# Substitutions in a minibinder against UPF0102 protein A1D16_02585

Target, UPF0102 protein A1D16_02585 from Flavihumibacter: MKNANIRTGSYGEQQAVDYLQQLGHQVLHRNWKYQRREIDIISGYQQVLHFTEVKTRMRQQYGLPENAVHAKKLKNMQAAAAAFLELHPQWKRISFDVLAIDMSGENTEIHYFEDLS

Starting binder, 72 residues: MPRVSVRPASDDILDVEYGDATIEFRLDPDDPRLKLLGSTADSATATLLRPDIVRFDVTVDGRPRRFTSEIN

Co-folded model of the target and the binder:
């Protein structure tokens, strides 16, 4: 109950893993850490390696500076992915994704964005 | 990241907001590709992947984005 109930981090991450698996992804790592770098989910699908950041929200979004914060996190994820690829050079195609889970309302909304620029 | 909303407007109509773009689709019982009813985006297509999951390909301001959403 208490660890599974309305904890944005771990609960949202499990929902994200479940969603990716429903889409046919093979989840390879959760919370992959190397030195000071982190990737929330690393998964494979149709020969593409997906590096996914999970965003969870428990309250209304009003007042959050979305563009600057997201761009900085994307750059950090790209650096972490480069480290992963040096360790696993068999992967040739990659994608940087965001999986947004909004739990601020009555119903949970999930939106999964592939191949970010 | 643009704000996204996907809402069933009726049994067979989906209203989509993506950033400032508004898009409307009709579910087709004979085709997993949804029919575009109207859009302020440069282009928009949608495909039903599962009974409750739709994949969208939307282009706004020349920037293509693919996302999936769960519908009730």
């Amino acid at each position: 109950m208490k660890n599974a109930n309305i904890r944005t981090g771990s609960y949202g991450e499990q929902q994200a893993v479940d969603y990716l698996q429903q889409l046919g992804h093979q989840v390879l790592h959760r919370n992959w850490k190397y030195q000071r770098r982190e990737i929330d989910i690393i998964s494979g699908y149709q020969q593409v390696l997906h590096f996914t950041e999970v965003k969870t929200r428990m309250r209304q979004q009003y007042g959050l500076p979305e563009n600057a914060v997201h761009a900085k996190k994307l750059k950090n994820m790209q650096a972490a992915a480069a480290a992963f690829l040096e360790l696993h050079p068999q992967w040739k195609r990659i994608s940087f994704d965001v999986l947004a889970i909004d739990m601020s309302g009555e119903n949970t909304e999930i939106h999964y964005f592939e191949d970010l620029s | 990241m643009p704000r996204v909303s996907v809402r069933p407007a009726s049994d067979d109509i989906l209203d989509v907001e993506y950033g400032d773009a508004t898009i409307e689709f009709r579910l087709d019982p004979d085709d997993p590709r949804l029919k575009l009813l109207g859009s302020t985006a440069d282009s928009a297509t949608a495909t039903l992947l599962r009974p409750d999951i739709v994949r969208f390909d939307v282009t706004v301001d020349g920037r293509p984005r693919r996302f999936t959403s769960e519908i009730n």

The site comprised the target's helical residues Y19, Q22 and L23, strand residues V98 and I110 to E114, and loop residues N107 and T108. All structures and binding effects described here were computed, not observed. Each design was made from, and compared with, the best one so far, called the working design.

## The helix-facing side and strand 7

R50G removed a side chain in binder strand 5 that only grazed target Q22. Under this substitution, predicted affinity fell sharply. No reliable binding pose emerged. So faint a contact hardly explained the loss, although glycine can destabilize a strand.

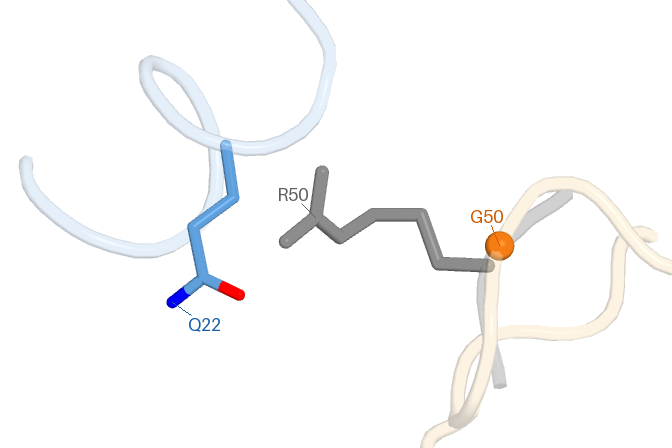
R50G near target Q22, overlaid on the earlier pose, with the old side chain gray, the new one orange and target residues blue. The close-ups each come from a single predicted structure, whose polar contacts are dashed; the description keeps to bonds found in a majority of the models.

R63Q neutralized a residue in binder strand 7 that had no persistent contact with the target. Owing to this change, the modelled complex weakened greatly. The binder's placement became uncertain, for reasons the contacts did not reveal.

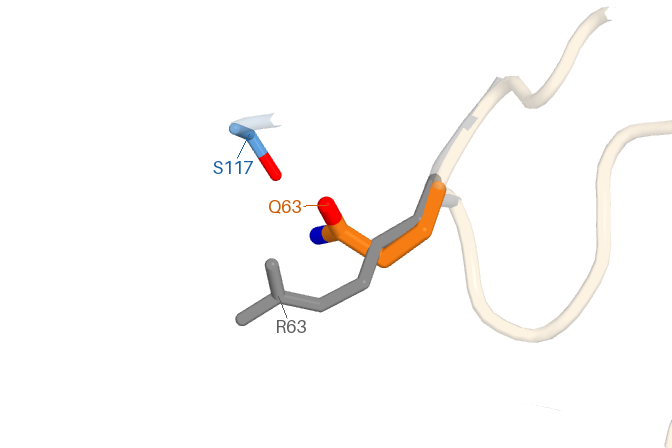
R63Q near target S117, overlaid on the earlier pose.

I53Y enlarged a side chain in binder strand 6 that rested against target Y19 and L23. Benchmarked against the working design, it ranked lower for predicted binding. Its pose was unresolved, possibly because the aromatic ring was too bulky for this patch of helix.

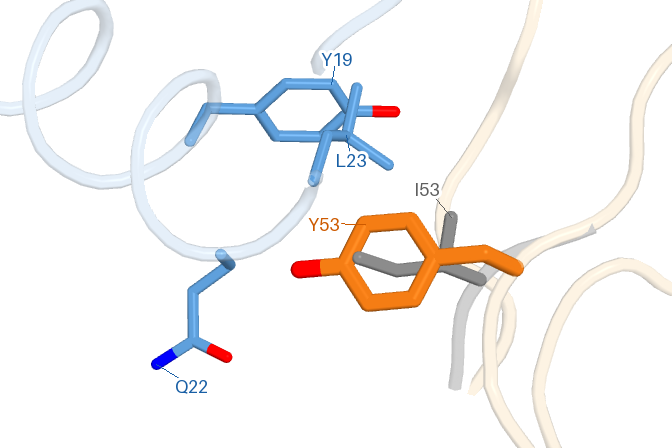
I53Y with target Y19, Q22 and L23.

S69G removed a strand 7 serine that hydrogen-bonded to target H111. The prediction classified it as strongly affinity-reducing. No dependable pose remained. Losing the hydroxyl and loosening the backbone could both have contributed.

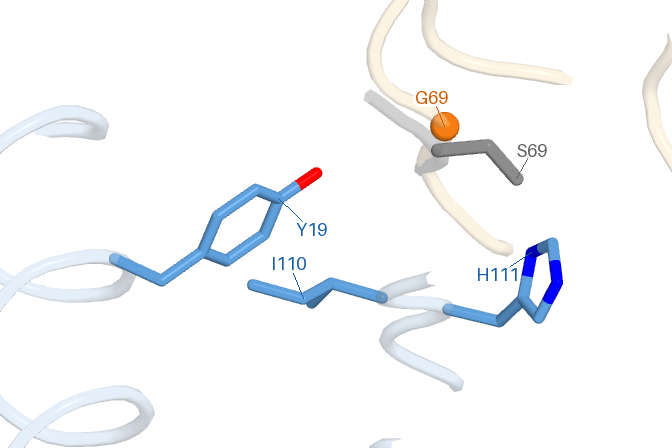
S69G with target Y19, I110 and H111, overlaid on the earlier pose.

Y18F and R50Y together changed binder residues in strands 2 and 5 that brushed target F113 and Q22, respectively. Introducing them gave a large decline in predicted binding. The binder could not be placed with confidence, and neither substitution's share could be isolated.

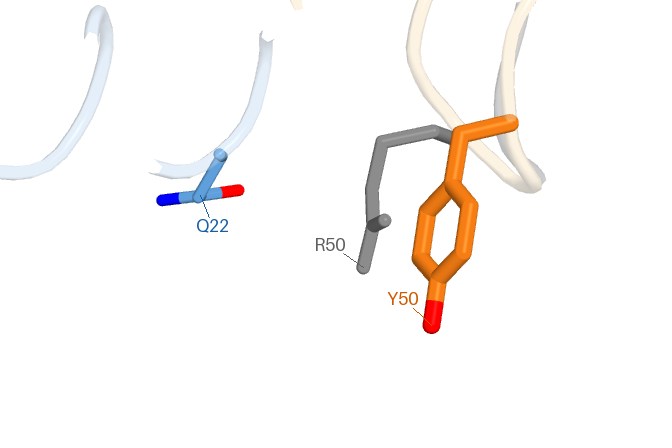
R50Y near target Q22, overlaid on the earlier pose.

## The N-terminus and the paired strands

M1E and E70R changed the binder's first residue, which lay against target V98 and F113, and a strand 7 residue whose backbone hydrogen-bonded to target I110. This variant was predicted to bind about as well as the working design, and was not kept. E1 retained F113, lost V98 and formed a salt bridge with target K55. R70 kept the backbone bond, leaned on target Y19 and I110, and hydrogen-bonded to Q22, while binder R50 also settled against Q22. The gains may have been offset by lost nonpolar contact or the cost of desolvating charges.

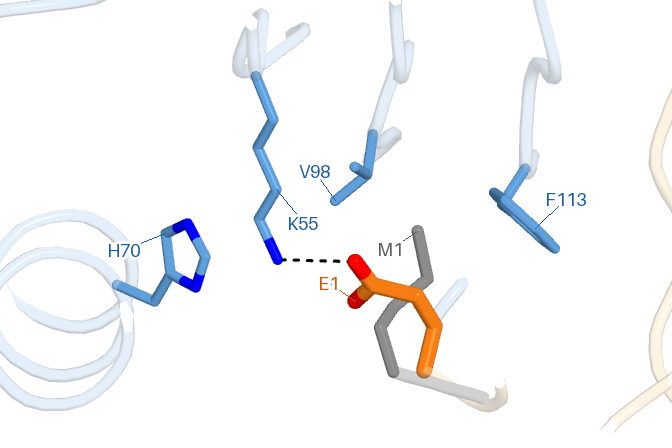
M1E with target K55, H70, V98 and F113.

T68N replaced a strand 7 threonine that hydrogen-bonded to target Y19 and paired, backbone to backbone, with target Y112. Under this substitution, computed affinity dropped steeply. No trustworthy pose was found. The longer amide may have fitted poorly where a short hydroxyl had served.

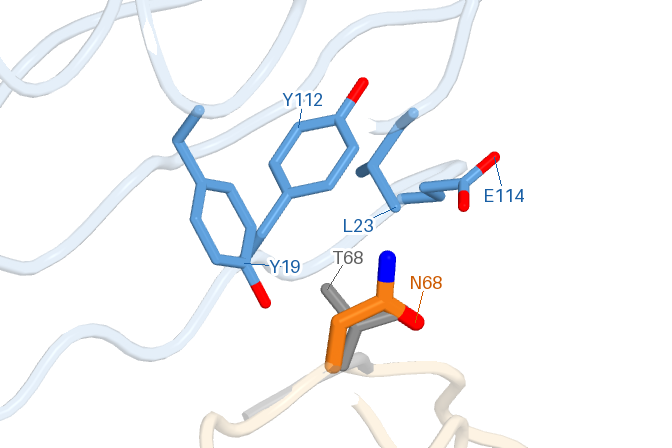
T68N with target Y19, L23, Y112 and E114, overlaid on the earlier pose.

M1D and Y18I replaced the binder methionine against target V98 and F113 and the tyrosine that grazed F113. Owing to the pair, the modelled complex became much weaker. Its arrangement was uncertain. Reduced nonpolar cover over F113 was a possible cause, but neither change was tested alone.

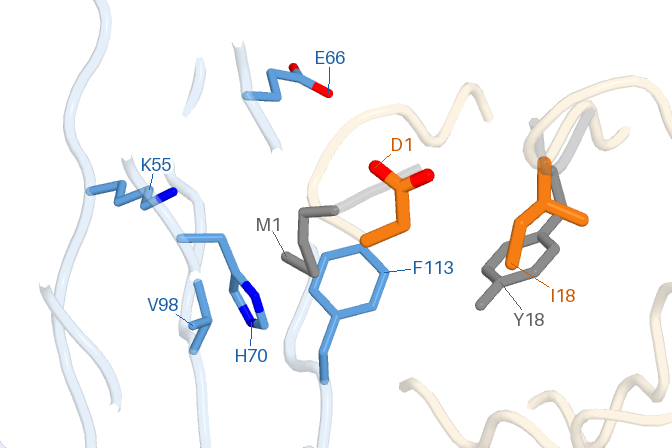
M1D and Y18I with target K55, E66, H70, V98 and F113.

R50E and T68D placed acids at the binder positions that brushed target Q22 and bonded to Y19 and Y112. Benchmarked against the working design, the variant ranked far lower for predicted binding. It had no well-defined pose. A carboxylate near target E114 may have been unfavorable, though the charge reversal at position 50 could equally have been responsible.

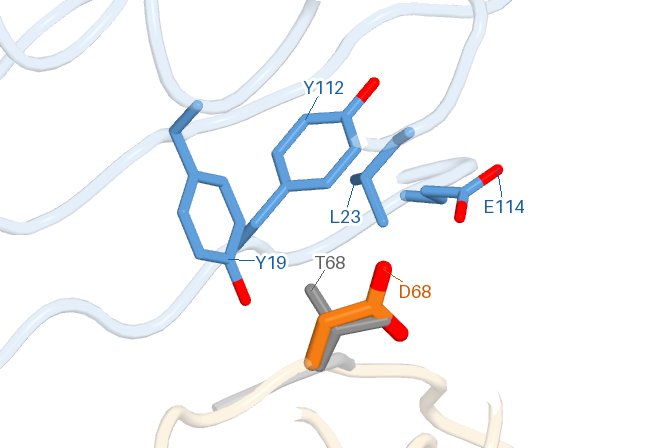
T68D with target Y19, L23, Y112 and E114, overlaid on the earlier pose.

## The margins of the interface

R65H and R66K altered neighbors in binder strand 7. R65 had no lasting target contact, and R66 lightly touched target Y112, F113 and E114. The pair was classified as strongly affinity-reducing in the prediction. No reliable pose was obtained, and these weak contacts offered little explanation.

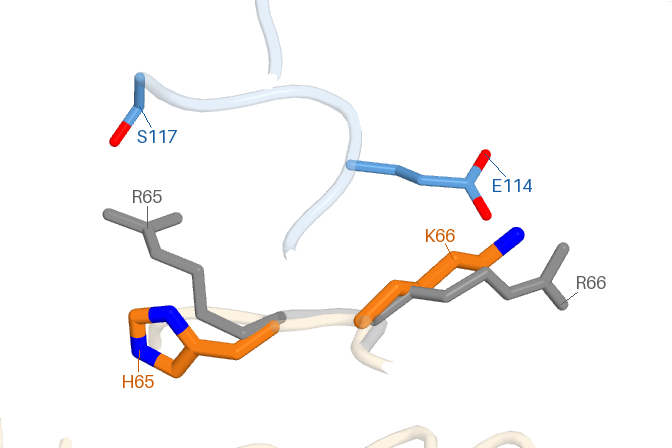
R65H and R66K with target E114 and S117, overlaid on the earlier pose.

R65A shortened the same binder arginine, which made no consistent target contact. Introducing it brought a large decline in computed binding. The pose was again uncertain. R65 may have supported the binder's fold or supplied long-range attraction to the target's acidic C-terminal stretch.

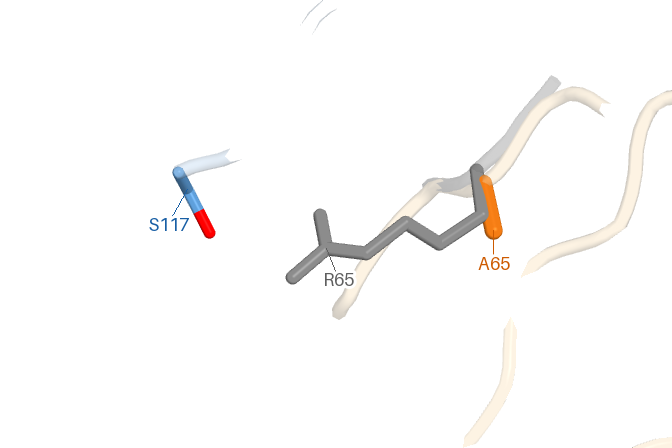
R65A near target S117, overlaid on the earlier pose.

R50L put a hydrophobic residue in place of the binder arginine skimming target Q22. This variant was predicted to be a much weaker binder than the working design. It lacked a settled pose. Leucine suits strands better than glycine does, so backbone flexibility seemed an insufficient account of the losses here.

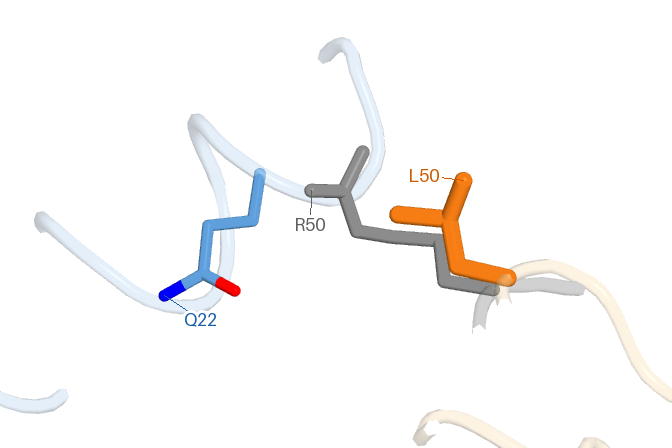
R50L near target Q22, overlaid on the earlier pose.

## Around target Y19 and Q22

T68S removed a methyl group from the binder residue bonded to target Y19 and Y112. Under this substitution, predicted affinity rose greatly, and the variant became the working design. S68 kept both interactions and added a backbone-mediated hydrogen bond to Y19, while binder R50 came to rest against target Q22. A smaller side chain that retained the hydroxyl probably let the strand seat closer, consistent with the losses seen with asparagine and aspartate.

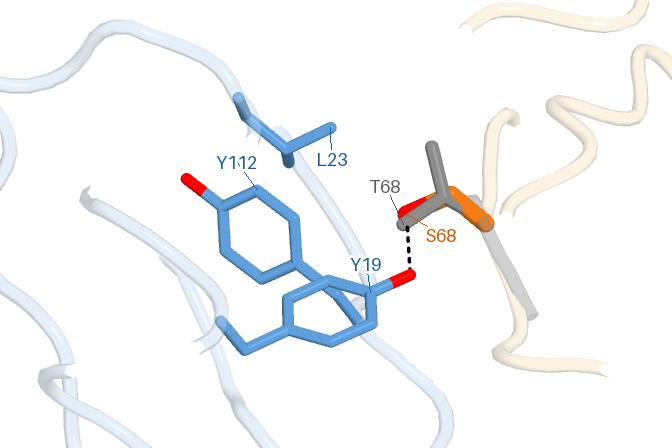
T68S with target Y19, L23 and Y112.

E70L replaced a binder glutamate that, in the new working design, both lay against target I110 and hydrogen-bonded to its backbone. Owing to this change, the modelled complex strengthened, and L70 was carried forward. The contacts stayed the same. Leucine probably suited the nonpolar I110 better than a carboxylate did. The earlier arginine, tested only alongside M1E, had also offered an aliphatic stem but carried a charge.

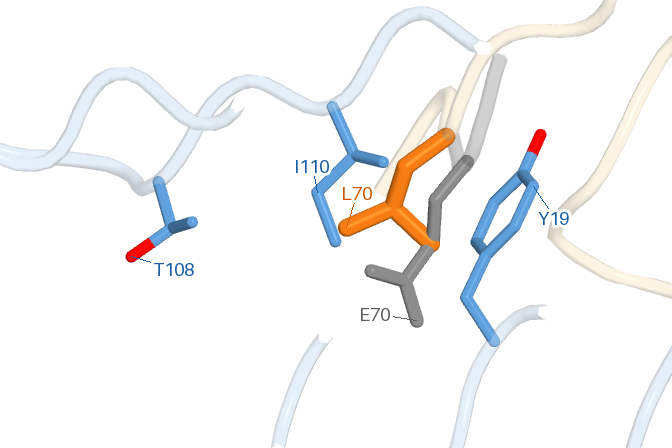
E70L with target Y19, T108 and I110.

R50H exchanged the binder arginine, now resting on target Q22, for a shorter ring. Benchmarked against the working design, it ranked far lower for predicted binding. No convincing pose remained. With glycine, leucine and histidine each losing ground alone, and tyrosine and glutamate in pairs, arginine's reach or positive charge appeared to matter.

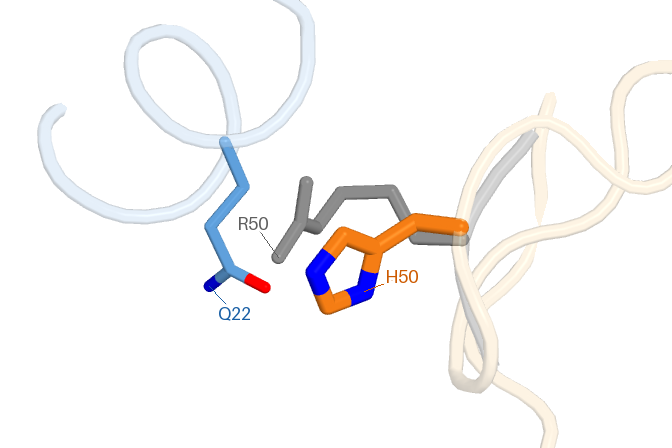
R50H near target Q22, overlaid on the earlier pose.

L36P and D52N changed a residue in binder strand 4 with no regular target contact and a loop residue that grazed target Q22. The prediction classified the pair as affinity-enhancing, and both entered the working design. P36 still made no regular contact and N52 still only grazed Q22. The contacts thus left the gain unexplained, and neither substitution could be credited alone.

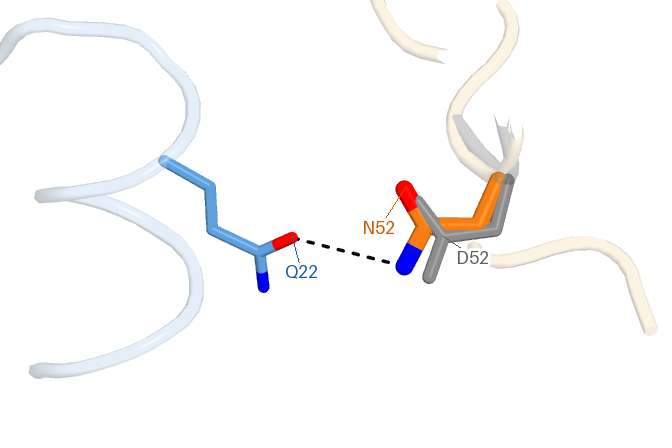
D52N near target Q22.

## The contact with target H111

S69P replaced the binder serine that hydrogen-bonded to target H111 and, by now, to Y19 through the backbone. Introducing it produced a steep decline in predicted binding. The binder had no reliable placement. Proline lacks both a hydroxyl and a backbone NH, and probably distorted the strand.

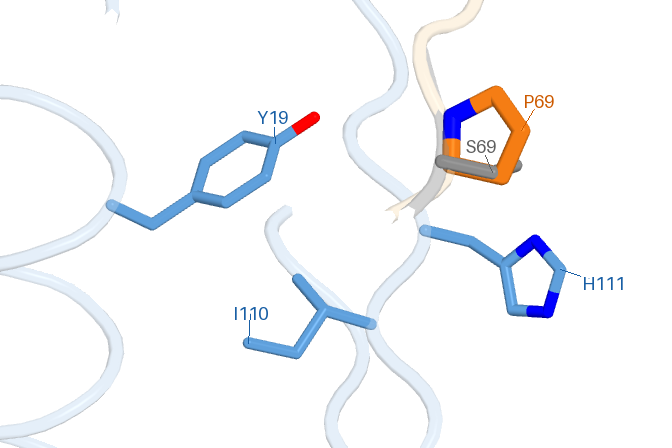
S69P with target Y19, I110 and H111.

S69I gave the same binder position, bonded to target H111 and Y19, a branched hydrophobic side chain. This variant was predicted to bind much more weakly than the working design. I69 lay against H111 but lost both hydrogen bonds. Binder R65 gained a hydrogen bond to the backbone of target D115, and binder L70 and I71 met target Y19 and E109, respectively. However, binder V4 left H111, and I53 left Q22 and L23, suggesting that the added bulk shifted the binder. All the replacements at position 69 had removed the hydroxyl, which was probably important.

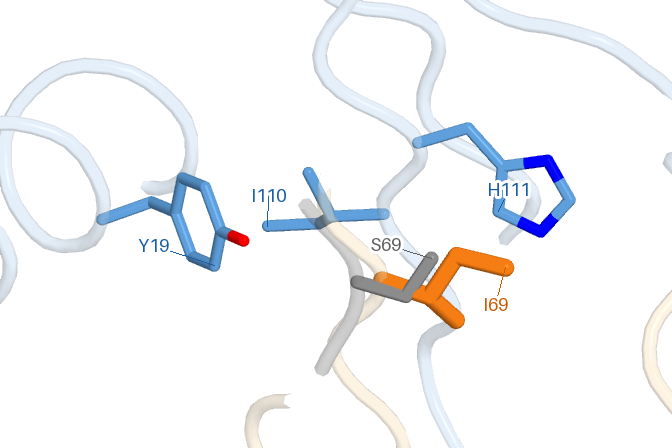
S69I with target Y19, I110 and H111.

## The assembled interface

The best design carried L36P, D52N, T68S and E70L. It was predicted to bind far better than the starting design, with a confidently modelled interface.

Final binder: MPRVSVRPASDDILDVEYGDATIEFRLDPDDPRLKPLGSTADSATATLLRPNIVRFDVTVDGRPRRFSSLIN

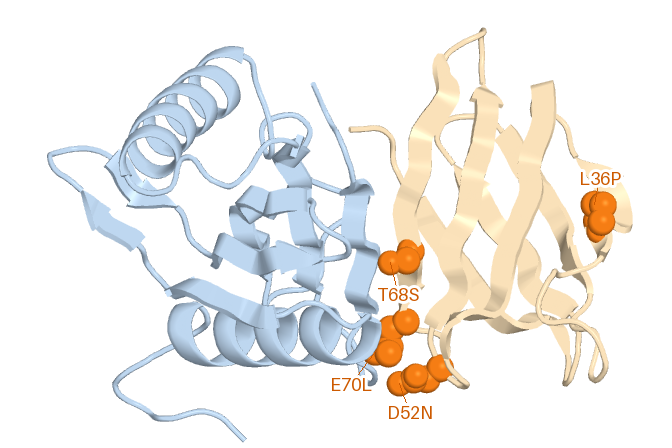
The whole final complex, with the target pale blue, the binder pale orange and side chains that differ from the start as orange spheres.

The predictions favored a binder strand paired with the target's, through backbone hydrogen bonds from binder R66, S68 and L70 to target E114, Y112 and I110. Along that strand, they favored serine at 68 for target Y19, serine at 69 for H111, and nonpolar leucine at 70 against I110. Hydrophobic binder residues flanked the pairing: M1, V4, V6 and F67 covered the surface formed by target V98, H111 and F113, and the compact I53 met Y19, Q22 and L23.

Arginine was preferred at binder position 50, where it finally hydrogen-bonded to the backbone of target Q22, and also at 63 and 65, despite their lack of persistent contacts. P36 and N52 were favored as a pair. The predictions argued against replacing those arginines, against tyrosine at 53, against an amide or probably an acid at 68, and against giving up the hydroxyl at 69.